# Antibody design against a Bacillota ferredoxin

Target, ferredoxin from Bacillota: MARVDEIVISNGCIGCGRCVKSCFTDVLRMNPETKRPEAKYLEECEWCLICEEQCPVNAIYVKPHIPVKIPHSF

Starting antibody Fv, numbered sequentially along each chain: VH: EVQLVESGGGLVQPDGSLRLSCAVSGYSNIYKLNLNWIRQTPGKGLEWVASVILDEYEFYNPSVKGRITISRDGSKNTFYLQMNSLRAEDTAVYYCAKDAGYRLSREFGVWGQGTLVTVSS VL: DIQLTQSPSSLSASVGDRVTITCRASKSISDYDPYNFNWYQQKPGRAPKLLIYAASKLQSGVPSRFSGSGSGTHFTLTISSLQPEDFATYYCQQMDGPLATFGQGTKVEIK

Structure prediction before any mutation:
């Protein structure tokens, strides 16, 4: 079973914390010294991709990235 | 297509003030854009001045600390740069630019034509 | 805090030449994947135009003769076969959080 290997934060991160606030499984935590999110509890990640959607500068990426699945018509 | 047009440049005395405008067309909600001011001189080349990220976050180059503010007026779809306590080193062409918005990157994707500010001695 | 130094500052070349421009960062900026390192072209009297983003990706509408590469402190822009419209000044640029800095530029002139 595939699992999240990494949550990448690019050097364009502005430190806003939107991704941390939106992470309902508390995978992400802000590092108070760097003002950057860290994946503290990666094994708890539900692969919802809300953190990517919330980032105003597109600085966060979940690896491996899961394509959107189209539901069965049945 | 988003287009940006700067105006308001001109000759200004030292310690004076000037407000630059960046009119945004081709997109109706300026508050959903990431917008930037970049200036250029022959001596210093290109220098980032300030950014606003959506309707929430503002960032300034430390070199302009306390002398520059940015703002937006949604009713005019216009982005502003207010410059105070102007110095000779503020003489430059000022560009307005919009982030391109590519995933996992941040870059200045769309630029206006620029407006010249000259601070006389 | 990160300074970018381009080399050369200027060069003369002929149509058809392969041109390589180097940009060096004072600190490593490739600890991230992907990372923000960009290249711009500027012609006299005109605004800069984005060419390359994320070190190696072509902006929409940019000819494939332009390519970017690099990591860490060393980045390059290559023009594989110089065309008349490519005589311009080229700038590298990086992001460090919300802060942006540019290289000093490289002028590419006709020989």
């Amino acid at each position: 079973m595939a699992r999240v290997d990494e949550i990448v934060i690019s050097n364009g991160c502005i430190g806003c914390g939107r991704c941390v606030k939106s992470c309902f499984t508390d995978v992400l935590r802000m590092n108070p010294e760097t003002k950057r999110p860290e994946a503290k509890y990666l094994e708890e990640c539900e692969w919802c991709l809300i953190c990517e959607e919330q980032c105003p500068v597109n600085a966060i990426y979940v690896k491996p990235h899961i394509p959107v699945k189209i539901p069965h018509s049945f | 297509e988003v287009q940006l047009v700067e105006s308001g440049g001109g000759l200004v005395q030292p310690d004076g003030s000037l407000r630059l405008s960046c009119a945004v067309s081709g997109y109706s909600n300026i508050y959903k854009l990431n917008l930037n001011w970049i200036r250029q001189t022959p001596g210093k080349g290109l220098e980032w001045v300030a950014s606003v990220i959506l309707d929430e976050y503002e960032f300034y180059n430390p070199s302009v600390k306390g002398r520059i503010t940015i703002s937006r007026d949604g009713s005019k779809n216009t982005f502003y740069l207010q410059m105070n306590s102007l110095r000779a080193e503020d003489t430059a062409v000022y560009y307005c630019a919009k982030d391109a918005g590519y995933r996992l990157s941040r870059e200045f994707g769309v630029w206006g034509q620029g407006t010249l500010v000259t601070v006389s001695s | 805090d990160i300074q970018l130094t381009q080399s050369p500052s200027s060069l003369s070349a002929s149509v058809g030449d392969r041109v390589t421009i180097t940009c060096r960062a004072s600190k490593s900026i490739s600890d991230y994947d992907p990372y923000n390192f960009n290249w711009y072209q500027q012609k006299p009297g005109r605004a800069p135009k984005l060419l390359i983003y994320a070190a190696s990706k072509l902006q929409s509408g940019v000819p494939s003769r332009f390519s970017g590469s690099g990591s860490g402190t060393h980045f390059t822009l290559t023009i594989s076969s110089l065309q008349p419209e490519d005589f311009a000044t080229y700038y590298c640029q990086q992001m460090d959080g919300p802060l942006a800095t540019f290289g000093q530029g490289t002028k590419v002139e006709i020989k």

All structures and binding effects here were computed rather than measured, and may be mistaken.

## VL N36L

VL N36L was predicted to diminish binding. The asparagine, in CDR-L1, had rested against target N11, but with leucine the complex could not be modelled reliably. Leucine is somewhat bulkier and has no polar amide, so it may have fitted poorly against this polar loop. The starting sequence remained the working design.

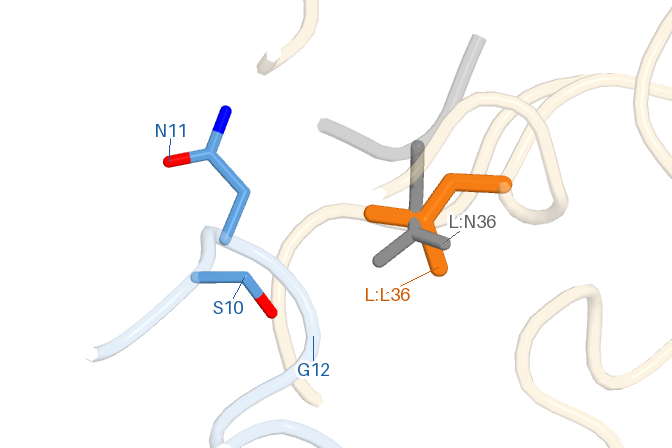
VL N36L near target S10, N11 and G12, with the old side chain gray, the new one orange and target residues blue. Throughout, dashed lines are the polar contacts of just the one model drawn; the text goes by what most predictions agree on, which may be fewer bonds.

## VH Y57F and VH L104N

The variant combining VH Y57F and VH L104N was inferior by the score and was dropped. Y57, in CDR-H2, had lain against target I14 and C16. L104, in CDR-H3, had touched target A59, I60 and Y61 and shared a backbone hydrogen bond with target N58. No dependable pose emerged. Placing an amide against a largely nonpolar patch could be costly, but its effect could not be separated from losing the tyrosine hydroxyl.

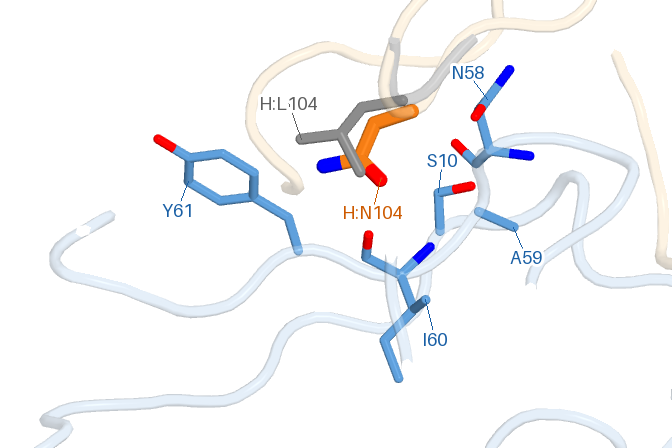
VH L104N beside target S10, N58, A59, I60 and Y61.

## VL Y32L

Predicted binding stayed about the same with VL Y32L. The CDR-L1 tyrosine had leaned on target N11, whereas leucine made no lasting contact. That contact therefore seemed to contribute little, although with nothing gained the tyrosine stayed.

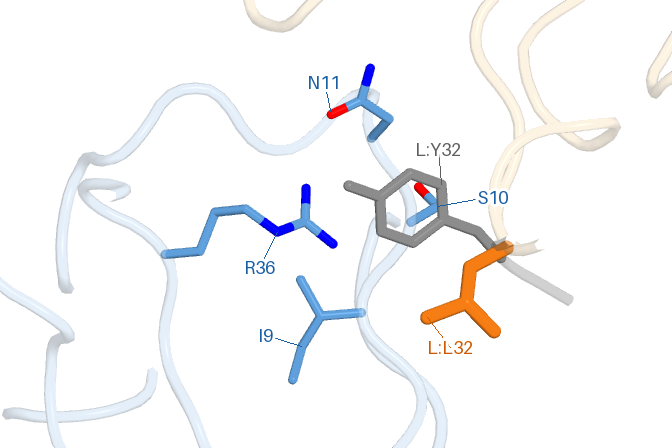
VL Y32L with target I9, S10, N11 and R36.

## VH I53R and VH R106Q

Together, VH I53R and VH R106Q were computed to be highly unfavorable, and neither was kept. I53, in CDR-H2, had nestled among target I14, P56 and V57, and R106, in CDR-H3, had also touched V57. The variant's position on the target was uncertain. Burying a charged arginine in that hydrophobic cluster would be expensive, though the shorter side chain at 106 may have contributed too.

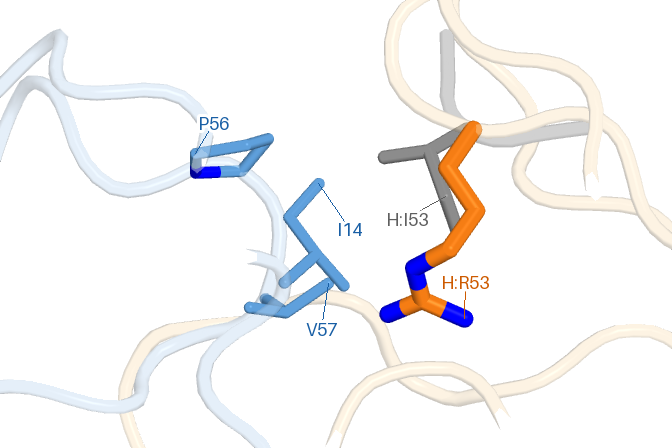
VH I53R, superimposed on the earlier design's pose, with target I14, P56 and V57.

## VL G97Y

With VL G97Y, the antibody was predicted to bind much more weakly. This CDR-L3 glycine had formed a hydrogen bond with target N11, backbone to backbone, and the tyrosine variant gave no trustworthy complex. Glycine permits close approach and unusual backbone angles, either of which a large ring could have prevented. Glycine was retained.

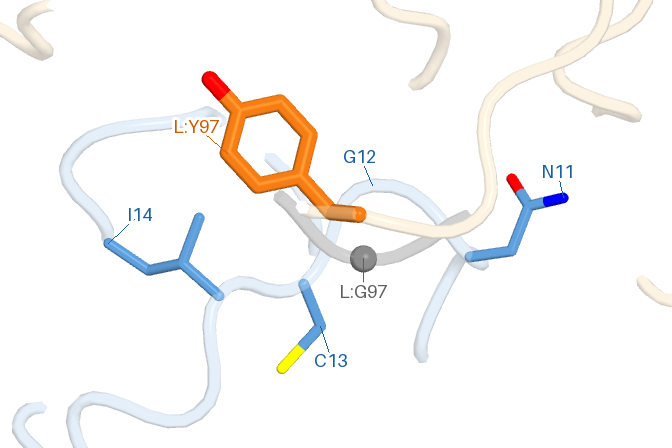
VL G97Y next to target N11, G12, C13 and I14.

## VH G101L

VH G101L was predicted to boost binding and entered the working design. Leucine preserved the backbone hydrogen bond that this CDR-H3 glycine had made to target N58, and added a side-chain contact with target V57. Covering that nonpolar valine plausibly helped.

Other contacts shifted too. The backbone of VH Y102 gained a hydrogen bond to target N58, and VL N36 gained one to target S10. Meanwhile, VH L104 lost its backbone bond with N58 and its contact with target A59.

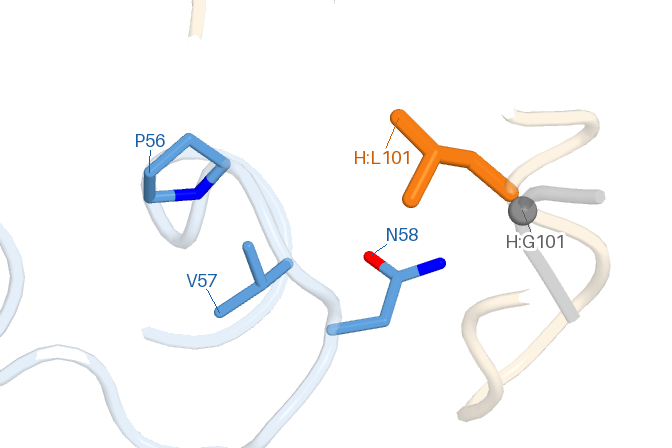
VH G101L alongside target P56, V57 and N58.

## VH E56D and VH L101G

Pairing VH E56D with VH L101G proved far inferior by the score, so both were discarded. E56, in CDR-H2, had formed a salt bridge with R18 on a target helix, while L101 had engaged target V57 and N58. The new complex could not be placed with confidence. Restoring glycine presumably surrendered the previous gain, and aspartate, despite its matching charge, may have been too short to reach R18 well.

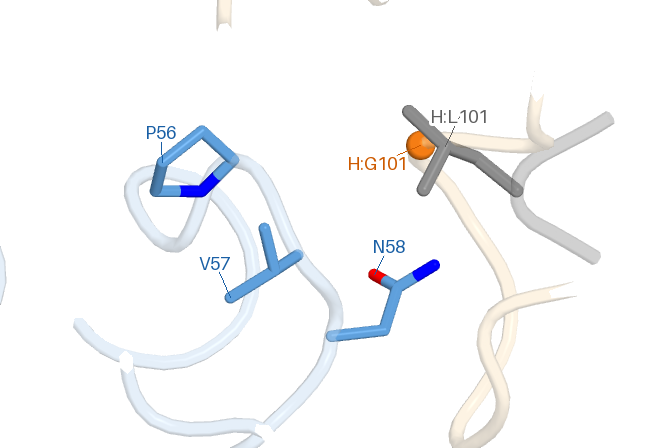
VH L101G with target P56, V57 and N58.

## VL Y32F and VL N36L

The combination of VL Y32F and VL N36L was predicted to diminish binding sharply. In the working design, Y32 now lay against target V8, and N36 was hydrogen-bonded to target S10. Neither replacement has a side chain capable of hydrogen bonding, and no reliable pose resulted. N36L had already been unfavorable alone, making it the likelier cause, but Y32F was never isolated. Both were rejected.

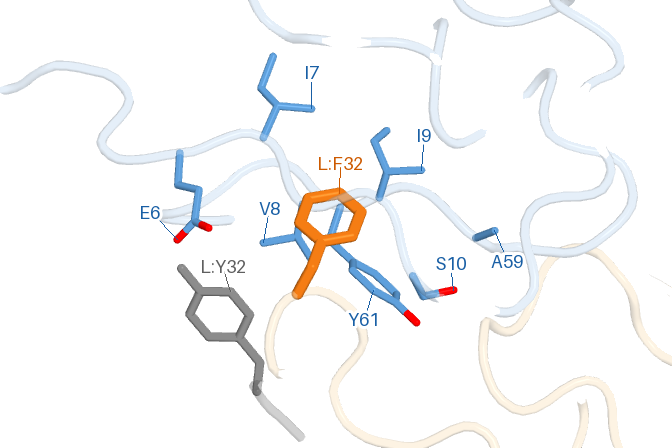
VL Y32F, overlaid on the earlier design's pose, near target V8, I9, S10 and Y61.

## VH I53V and VL Y32L

A variant carrying VH I53V and VL Y32L was predicted to bind more weakly and was set aside. Valine still reached target I14, P56 and V57, but leucine only grazed target V8. VH L101 also lost its contact with target V57 and its bond to target N58. Since Y32L had been neutral earlier, the smaller valine may have loosened the hydrophobic cluster. However, VL Y32 had since changed partners and might now have mattered more.

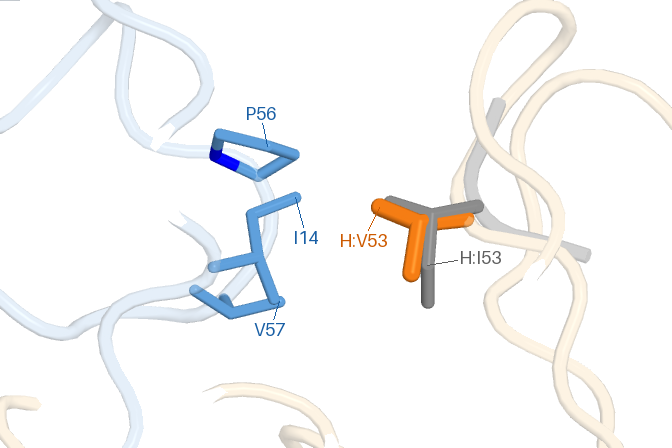
VH I53V facing target I14, P56 and V57.

## VL Y35T

VL Y35T was computed to be roughly neutral. Neither tyrosine nor threonine at this CDR-L1 position held a persistent contact with the target. The hydrogen bond from neighboring VL N36 to target S10 disappeared without evident cost, suggesting that it was dispensable. The working design kept tyrosine.

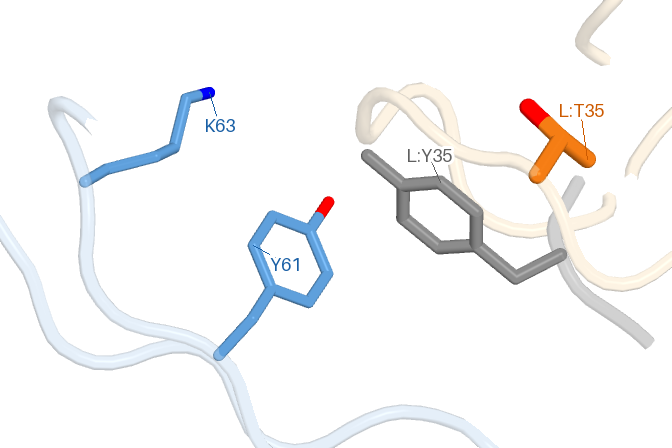
VL Y35T with target Y61 and K63.

## VL G97I

VL G97I was computed to be unfavorable and was not adopted. Isoleucine reached target C13, I14 and R36, and VH R103 gained a hydrogen bond to target Y61. However, glycine's backbone bond with target N11 vanished, as did the bond from VL N36 to target S10 and the contact between VL P98 and target I14. The new contacts apparently could not compensate for disturbing the close fit of the loops.

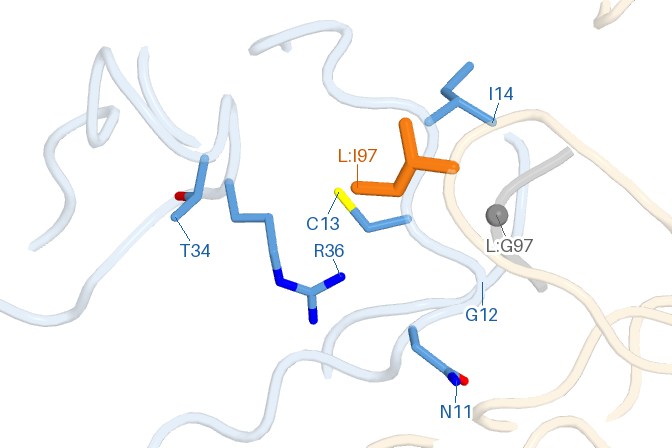
VL G97I among target N11, G12, C13, I14, T34 and R36.

## VL G97R

Predicted binding was greatly diminished by VL G97R. Glycine's backbone had paired with that of target N11, but the arginine variant had no well-defined pose. Repulsion from target R36 was possible. Yet aromatic, aliphatic and charged replacements had all fared worse, which pointed more simply to a need for glycine's size or flexibility. Glycine stayed.

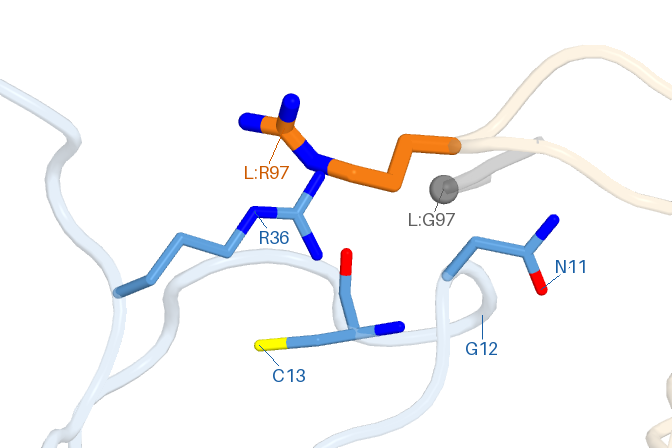
VL G97R, laid onto the earlier design's pose, with target N11, G12, C13 and R36.

## VH R106K

The VH R106K variant was inferior by the score, so arginine remained. Lysine kept both the positive charge and the contact with target V57. VH L104 recovered its backbone bond with target N58 and its contact with target A59, while VH Y102 lost its bond to N58. These contacts did not clearly explain the decline, though arginine's broad, flat tip may have supported the loop better.

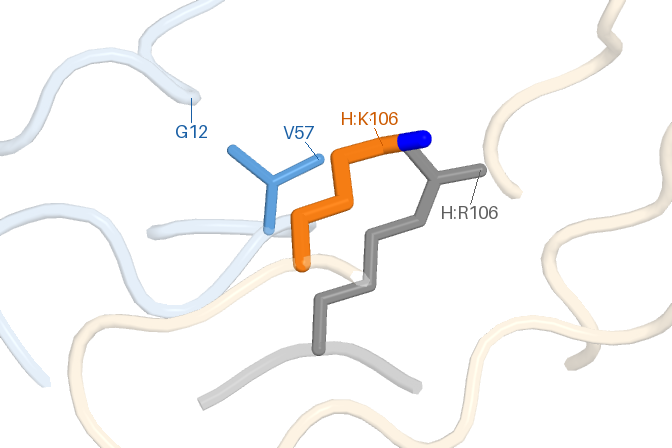
VH R106K near target G12 and V57.

## VL M95A

VL M95A was predicted to bind far more weakly and was abandoned. This CDR-L3 methionine only brushed target N11 in the working design, yet alanine left the complex without a credible pose. So faint a contact hardly accounted for the loss. The side chain may instead have filled space that held the antibody's loops in shape.

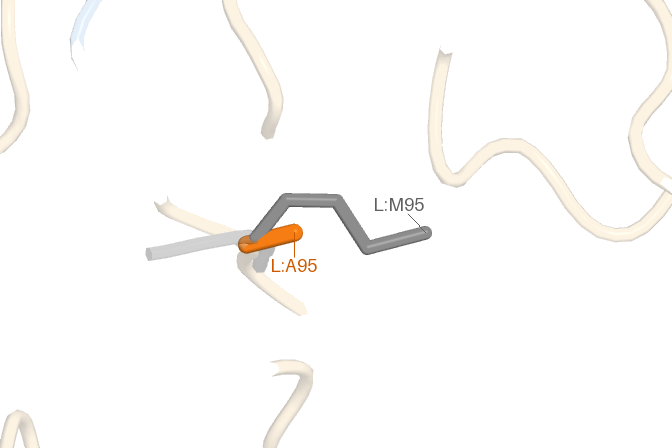
VL M95A, superimposed on the earlier design's pose, with no target residue close enough to be drawn.

## VH N34S

VH N34S was predicted to diminish binding and was not carried forward. The CDR-H1 asparagine had hydrogen-bonded to the backbone of target P56, whereas serine, probably too short, made no stable contact. VH Y57 gained a hydrogen bond to target R18, and CDR-H3 contacts shifted as they had with VH R106K, but these adjustments apparently did not make up for the loss.

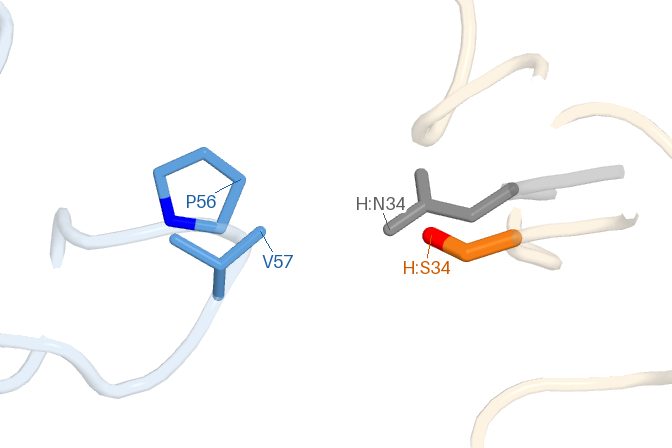
VH N34S beside target P56 and V57.

## VL M95F

The VL M95F variant was superior by the score and became the working design. Methionine had skimmed target N11, and phenylalanine touched N11 and G12 only lightly, so direct contacts explained little. Taken with the alanine result, this suggested that hydrophobic bulk here supported the binding surface from within, with a rigid ring doing so better than a flexible chain.

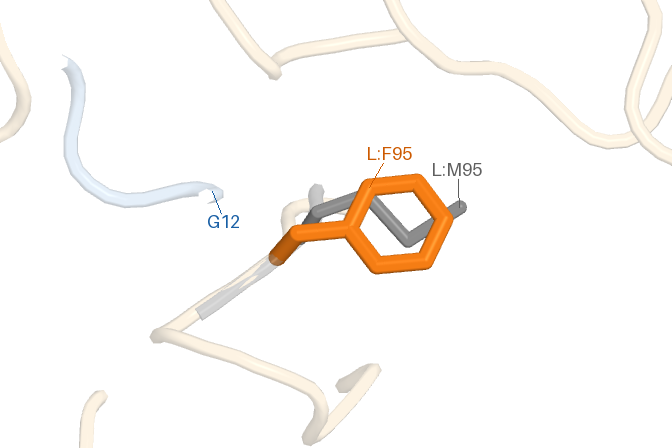
VL M95F near target G12.

## VL N36H

VL N36H was computed to be strongly unfavorable, and asparagine was kept. Histidine maintained the hydrogen bond to target S10 and also pressed against target S10, N11 and G12, while VH L101 lost its backbone bond to target N58. The ring may have crowded the target loop, which would also fit the poor showing of leucine here.

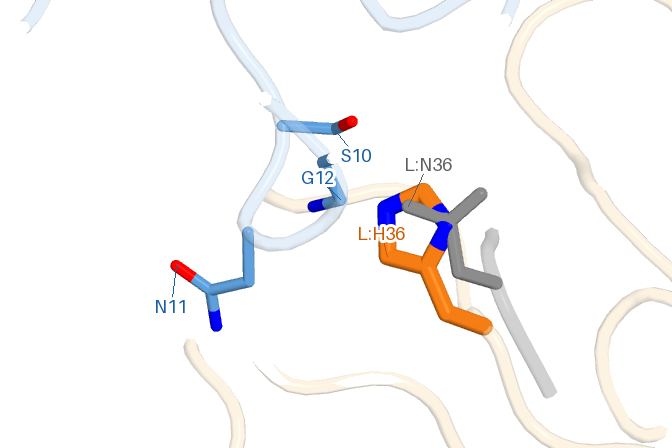
VL N36H against target S10, N11 and G12.

## VH E107S and VL N36V

Combining VH E107S with VL N36V was predicted to make the antibody bind more tightly, and both changes were kept. Neither glutamate nor serine at 107, in CDR-H3, consistently touched the target. Valine traded the hydrogen bond to target S10 for contact with target N11. VH L104 now touched S10 and bonded to it through its backbone, while VH L101 lost its bond to target N58.

Compact valine may have fitted where leucine and histidine did not, and removing the glutamate may have let CDR-H3 settle differently. Neither change was tested alone, so the gain belonged to the pair.

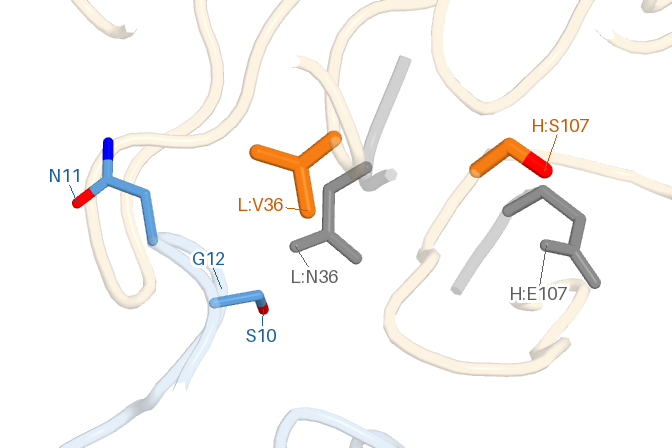
VL N36V and VH E107S, with target S10, N11 and G12.

## What this target wants from a binder

The best design overall: VH: EVQLVESGGGLVQPDGSLRLSCAVSGYSNIYKLNLNWIRQTPGKGLEWVASVILDEYEFYNPSVKGRITISRDGSKNTFYLQMNSLRAEDTAVYYCAKDALYRLSRSFGVWGQGTLVTVSS VL: DIQLTQSPSSLSASVGDRVTITCRASKSISDYDPYVFNWYQQKPGRAPKLLIYAASKLQSGVPSRFSGSGSGTHFTLTISSLQPEDFATYYCQQFDGPLATFGQGTKVEIK

It carried VH G101L, VH E107S, VL N36V and VL M95F. It was far superior to the start by the score, and its interface was predicted with moderate confidence.

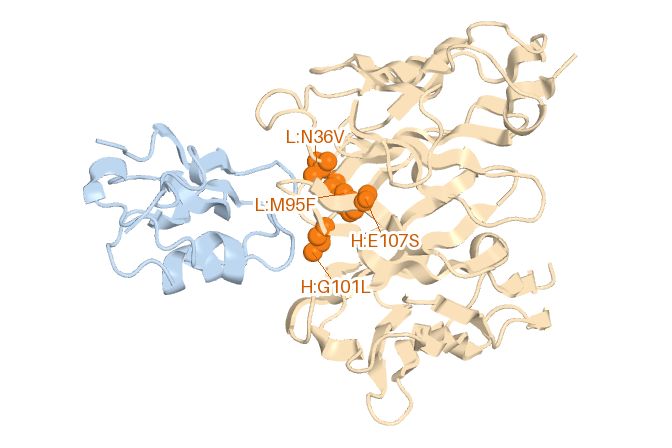
The whole final complex, with the target pale blue, the binder pale orange and side chains that differ from the start as orange spheres.

The predictions favored nonpolar cover for target I14, P56 and V57. VH I53 touched all of these, flanked by VH L54, Y57 and F59 and VL P98, while VH L101 and R106 met V57. VH L104 spanned target V8, S10 and A59 through Y61, with backbone bonds to S10 and N58, and VH R103 lay against Y61.

Among polar contacts, the predictions favored asparagine at VH 34 for the backbone of target P56 and, less certainly, glutamate at VH 56 for target R18. Around target N11 and G12, they favored glycine at VL 97, a bulky hydrophobic residue at VL 95, and compact valine at VL 36 when paired with serine at VH 107. VL 32 and 35 appeared more tolerant.

The changes to avoid, by these predictions, were adding a side chain at VL 97, placing leucine or histidine at VL 36, shrinking VL 95 or VH 34, and replacing VH R106 with lysine. Charge or reduced bulk at VH 53 and polarity at VH 104 were also suspect, though tested only in pairs. Throughout, preserving the fit of the loops seemed to matter more than adding contacts.